# Substitutions in a minibinder against a Chloroflexota ester cyclase

The target is an ester cyclase from a Chloroflexota bacterium.

Target sequence: MGTPREVFDRGHDLFNRHDVDGLMDLYADNAELKGPGGMTFKGKDAIAQFARGWIQGFPDCLTTSTNVIEAGSTIVEEGVFTGTHTGVFPTPMGDIPPTGKRVEGEYVDVYDIRDGKVVSDRLTFDRMQLMEQLGLVPQPAGAA

Starting binder sequence: MTKEEMVEVAKELIRRFGINKELIPPAKGATEDEAAERWYEFLFWLNGGDDDALEATLERARAQ

Predicted complex (target, then binder):
């Protein structure tokens, strides 16, 4: 059984190895992941599917922590997701065929880790920025 | 704006910014009207299901 920081560090490594099965061993059976826009994934199977969607869409993806804050059972991560959209990316609104675009997106992830397991995972990132980077939403143009 | 008006703005923006309508889920074979409706719904979802937030997003994009 690891400390909250040890569990977080292990999960970060497992995600970057794209080892979703290993990553799910760090989650409680009834863990919940909440994402932007009211996305909610309850249980390991749903959370795994969420993680696999990112890896499918961005097979070269990596997360890089820029700050990690420890507060008892809570870990707050500030990080950057990088990847190239070369696979089909599933979203609740449908699958986005590969665009070939590179994305670089800041995120905040808040974990509640109890008895060596993630029980709550709250992920925040700017979905509009992501869609701008993928070319599905107009980006602000430089005005002349 | 009404939903119908926002969908028409979405169609204008797809044309103006050259957004590839084959990338808007579900993408393949979409008519212009289908793409506009799907892009509207996609933006609605991106704005948290909030009509006021979506309208603001469309207005900012159109002002560009």

All structures and binding effects described here are computed, not measured.

## The second helix near target Met128 and Val137

The first candidate carries Leu46→Tyr in the binder's second helix, and its interaction with the target is predicted to be disfavoured. Leu46 lies against target Arg127, Met128 and Met131, and its backbone forms a hydrogen bond with Arg127. The tyrosine variant has no reliably modelled complex. A rigid ring with a polar tip may fit this methionine-rich surface less well than leucine, and the starting design remains the parent sequence.

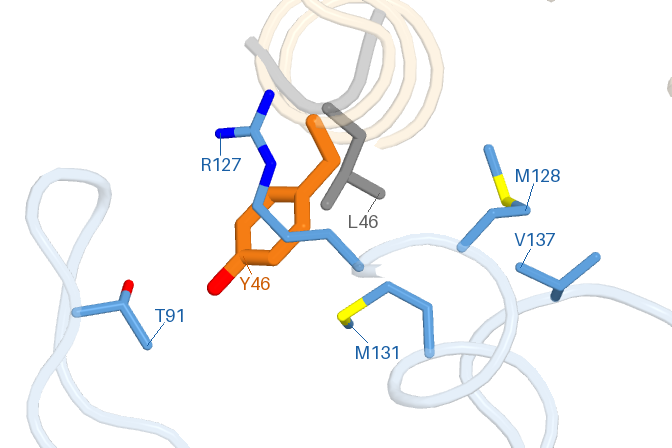
Leu46→Tyr beside target Arg127, Met128 and Met131, with the old side chain in gray, the new one in orange and target residues in blue. Only one of the repeated predictions is pictured each time, with dashes for its possible hydrogen bonds; the text goes by what most predictions agree on, which may be fewer bonds.

Following Leu43→Arg, in the same helix, predicted binding is reduced. Leu43 only grazes target Val137, yet with arginine the binder's placement becomes uncertain. A charge may be poorly accommodated beside this nonpolar patch, or the leucine may help support the binder's own fold.

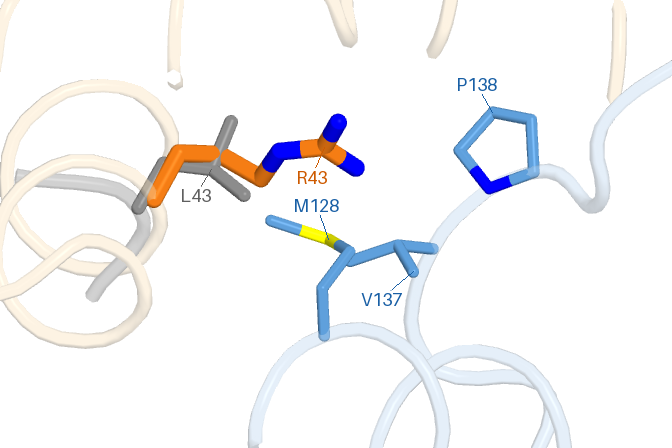
Leu43→Arg near target Met128, Val137 and Pro138.

## The long loop and the margins of the interface

Ala27→Phe, in the long loop between the binder's first two helices, is a probable impairment of binding. Ala27 has no persistent contact with the target, and the variant cannot be positioned with confidence. The contacts offer no explanation, although a bulky ring could disturb the loop's shape.

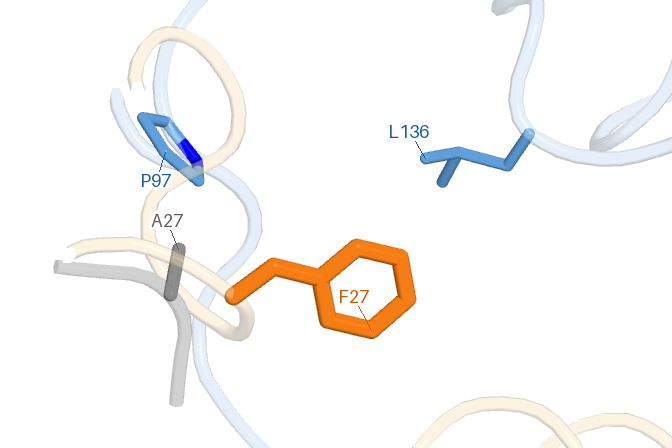
Ala27→Phe laid onto the parent sequence's pose, with target Pro97 and Leu136.

The target is expected to associate less readily with the Asn47→Trp variant than with the parent sequence. Asn47, in the binder's second helix, just brushes target Met128. Tryptophan could in principle cover more of that methionine, but no dependable complex emerges, perhaps because there is too little room for so large a side chain.

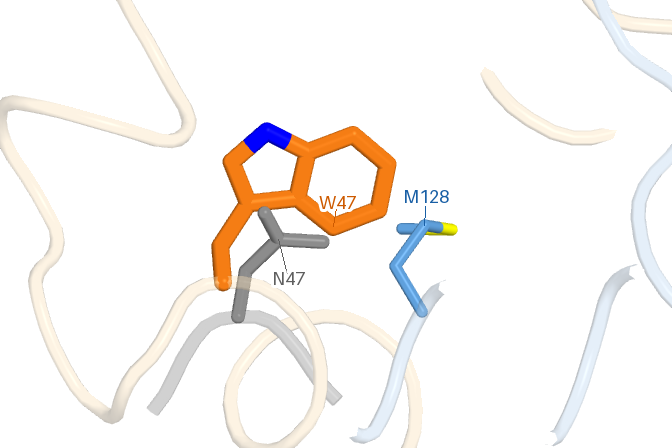
Asn47→Trp next to target Met128.

The Pro25→Lys variant, set against the parent sequence, is predicted to be a weaker binder. Pro25, in the long loop, rests on target Gly94, Asp95 and Ile96. Lysine might seem a good partner for the aspartate, but the variant's binding mode is unresolved. Proline's compact ring and restricted backbone probably matter more here than a possible charge pair.

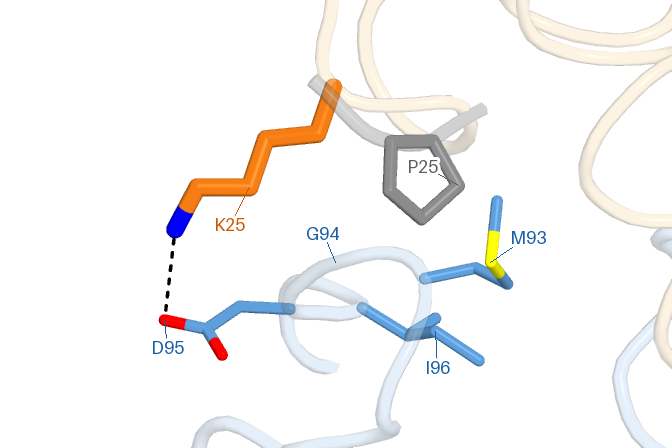
Pro25→Lys beside target Met93, Gly94, Asp95 and Ile96.

With Leu43→Gln, the binder underperforms the parent sequence in the predictions. The leucine's marginal contact with target Val137 again gives way to an uncertain complex. Glutamine is neutral, so charge alone is unlikely to account for both results at this position. The loss of a hydrophobic side chain fits both.

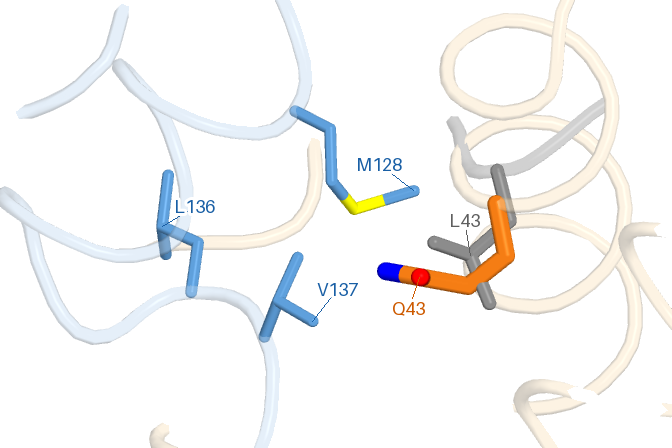
Leu43→Gln near target Met128, Leu136 and Val137.

Under Thr57→Asp, in the binder's third helix, the modelled interaction is disfavoured. Thr57 makes only glancing contact with target Met128, and the variant settles into no clear binding arrangement. A carboxylate is a poor neighbour for methionine and tends to destabilise the middle of a helix, and either effect could contribute. The starting design is still the parent sequence.

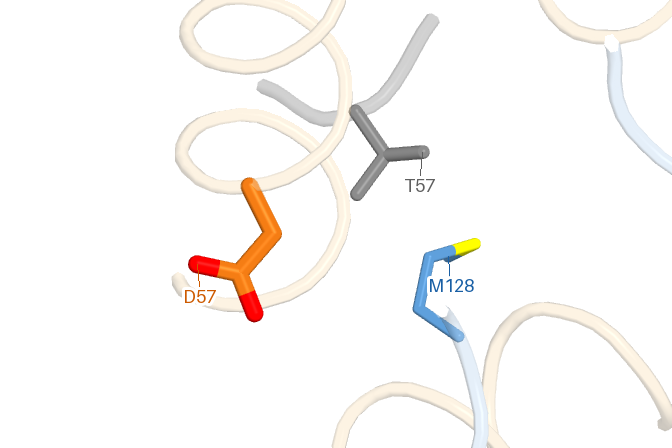
Thr57→Asp next to target Met128.

## The second helix and the loop that follows it

Following Tyr40→Leu, in the second helix, predicted binding is enhanced. Neither residue keeps a steady contact with the target, but the binder's terminal Gln64 now also packs against target Ala141. The benefit is presumably indirect, perhaps arising from leucine's preference for helices or from its packing within the binder. This candidate becomes the parent sequence.

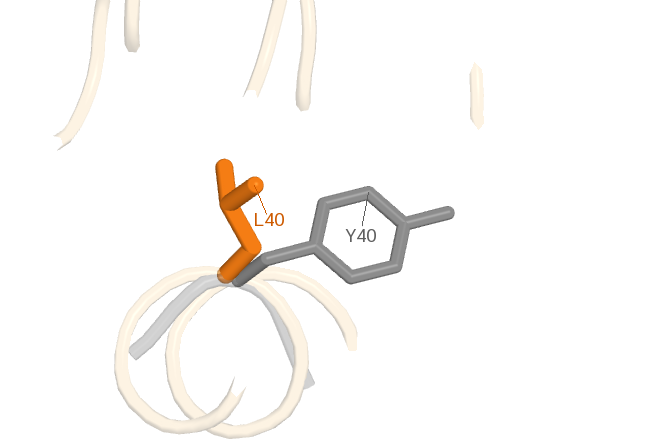
Tyr40→Leu, with no target residue close enough to be drawn.

Phe42→Tyr on this new background is a probable impairment. Phe42 projects from the second helix into a hydrophobic cluster formed by target Met93, Met131 and Leu136. The variant yields no trustworthy complex, which suggests that the added hydroxyl either crowds the cluster or is shielded from water without a hydrogen-bonding partner.

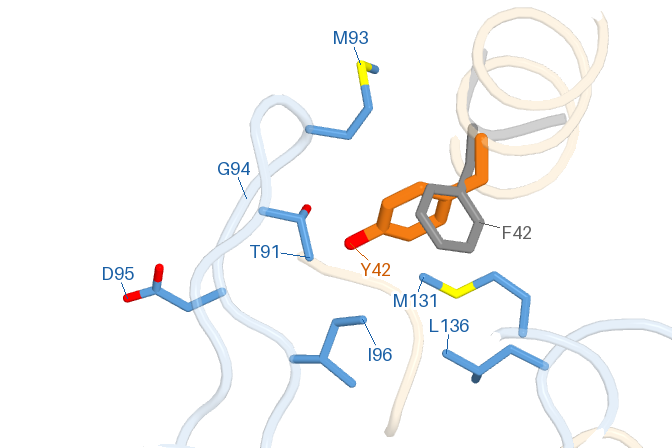
Phe42→Tyr among target residues including Met93, Ile96, Met131 and Leu136.

The target is predicted to associate far less readily with the Trp39→Leu variant than with the parent sequence. Trp39, also in the second helix, donates a hydrogen bond to the backbone of target Leu136 and lies against Pro138. Leucine has neither the donor nor the broad ring, and the variant's position on the target is left in doubt.

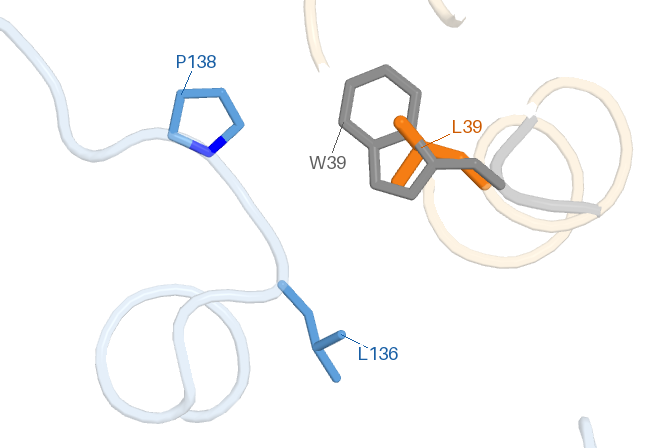
Trp39→Leu laid onto the parent sequence's pose, with target Leu136 and Pro138.

The Trp39→Phe variant is computed to be a much weaker binder than the parent sequence. It too lacks a convincing bound structure. Phenylalanine could still offer an aromatic face to target Pro138, but it is smaller and cannot form the hydrogen bond to Leu136. Aromatic character alone therefore appears insufficient.

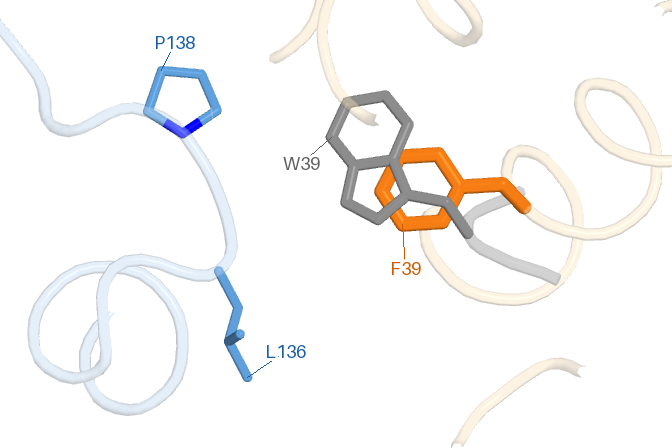
Trp39→Phe beside target Leu136 and Pro138.

With Gly49→Asn, in the loop after the second helix, the binder is predicted to outperform the parent sequence. Position 49 has no lasting target contact before or after, and the backbone hydrogen bond from binder Leu46 to target Arg127 is lost, so the contacts do not explain the gain. Asparagine tolerates many of the turn conformations used by glycine and may steady the loop. The parent sequence now carries both Leu40 and Asn49.

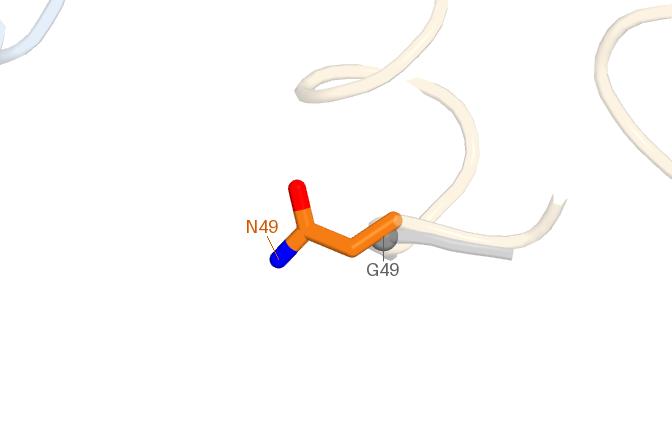
Gly49→Asn, with no target residue near enough to be shown.

Under Phe42→Tyr, now combined with Leu40 and Asn49, the predicted interaction is strongly disfavoured. This time the new contacts can be read. Tyrosine retains target Met93 and Met131 but loses Leu136. In the binder's long loop, Leu23 picks up a contact with Leu136, while Pro25 loses its contact with target Ile96. These shifts support the inference that the cluster accommodates a hydroxyl poorly, and Phe42 is kept.

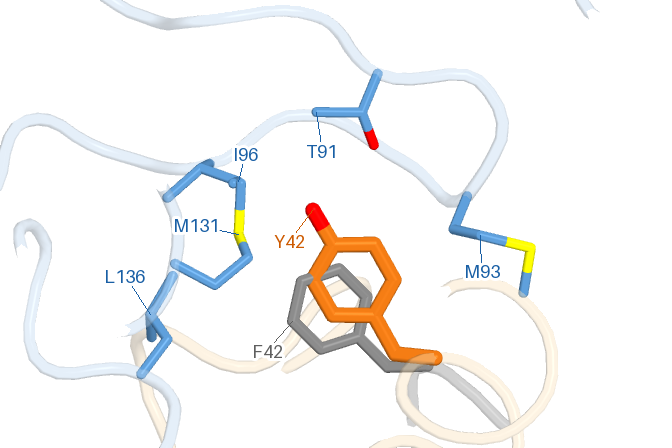
Phe42→Tyr on the Leu40 and Asn49 background, with target Thr91, Met93, Ile96, Met131 and Leu136.

Following Trp39→Ser, predicted binding is greatly reduced, and no well-defined complex is obtained. Serine can donate a hydrogen bond, but it is probably too short to reach the backbone of target Leu136 and offers little surface to Pro138. Together with the leucine and phenylalanine results, this suggests that the site needs tryptophan's combination of reach, flat surface and donor.

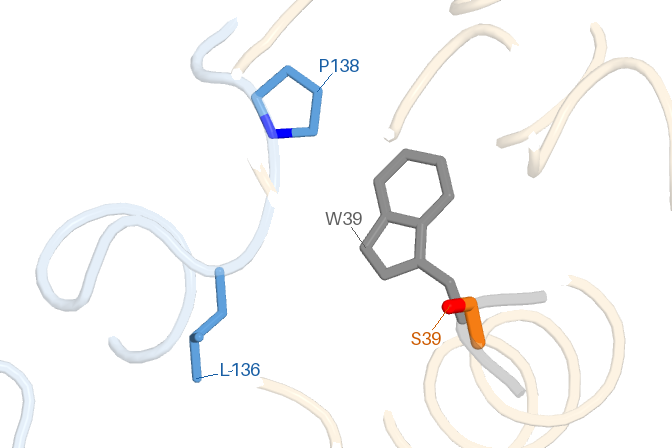
Trp39→Ser beside target Leu136 and Pro138.

## The first helix and the long loop

Phe17→Val, in the binder's first helix, is a probable severe impairment. Both residues contact target Pro138, so the identity of the partner does not account for the difference. Aromatic rings stack well against proline, whereas valine presents less surface and is less suited to a helix. The contact may thus survive in a poorer form, and Phe17 is retained.

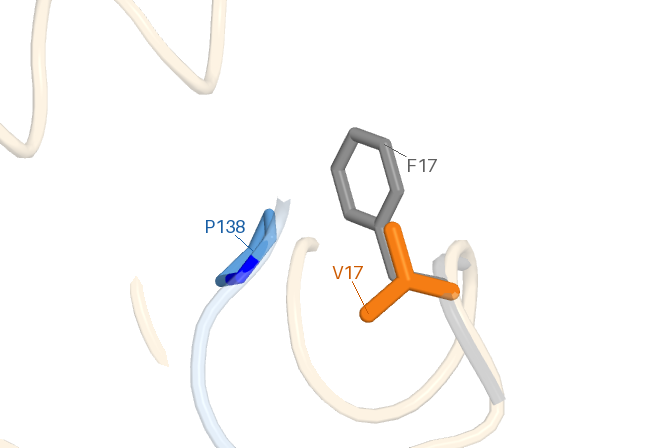
Phe17→Val against target Pro138.

The target is predicted to associate far more readily with the Pro26→Lys variant than with the parent sequence. Pro26, in the long loop, scarcely reaches target Met93, whereas Lys26 packs against both Met93 and Gly94. Lysine's long hydrocarbon stem can plausibly lie along this target loop while its charge stays in water, and removing the proline may also let the backbone adjust. No salt bridge is seen. The substitution is carried forward.

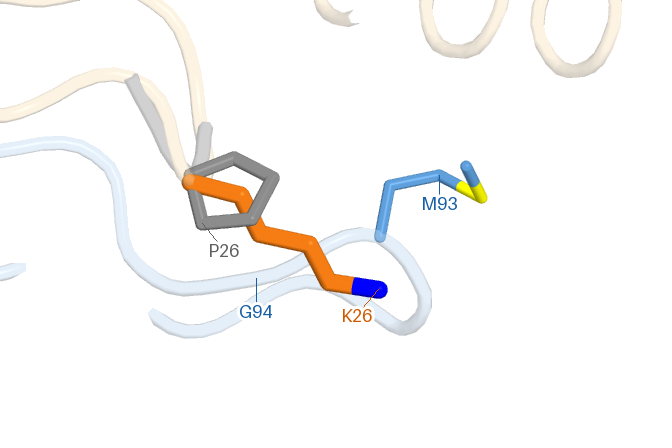
Pro26→Lys beside target Met93 and Gly94.

## The assembled interface

The best design overall combines Pro26→Lys, Tyr40→Leu and Gly49→Asn. It is predicted to bind far better than the starting design, with a confidently modelled interface.

Final binder sequence: MTKEEMVEVAKELIRRFGINKELIPKAKGATEDEAAERWLEFLFWLNGNDDDALEATLERARAQ

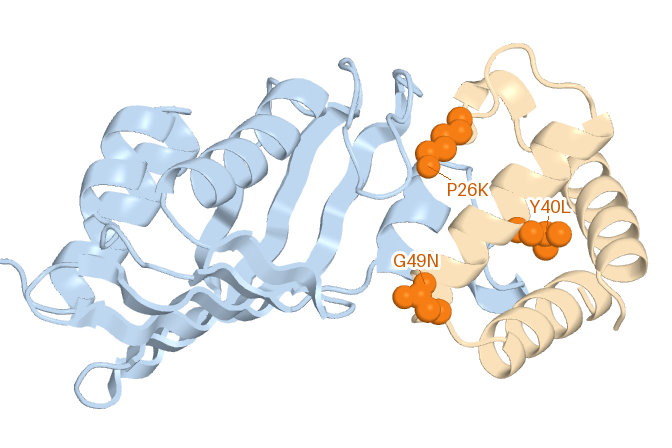
The whole final complex, with the target in pale blue, the binder in pale orange and the side chains that differ from the start as orange spheres.

## What the target favours in a binder

The predictions favour a largely hydrophobic interface built on the binder's second helix. Position 39 calls for tryptophan, which bonds to the backbone of target Leu136 and covers Pro138. Position 42 suits phenylalanine, without a hydroxyl, among target Met93, Met131 and Leu136. Position 46 prefers leucine to tyrosine against target Arg127, Met128 and Met131. Binder Trp45 adds contacts with target Pro92, Met93 and Arg127, although no substitution tests it.

Around this core, target Pro138 favours an aromatic ring at binder position 17 and is also contacted by binder Ile19 and Ala61, while binder Gln64 meets target Pro140 and Ala141. The target loop from Met93 to Thr99 is met by binder Leu23, Pro25 and Lys26, with proline preferred at 25 and a long, flexible lysine at 26. Away from the target, Leu40 and Asn49 appear to help indirectly.

The predictions argue against smaller side chains at binder positions 17 and 39, polar ones at 42 and 43, bulky aromatics at 27, 46 and 47, lysine at 25 and aspartate at 57. Several of these positions have little or no contact with the target, so sparse contact is no guarantee that a residue can be changed freely.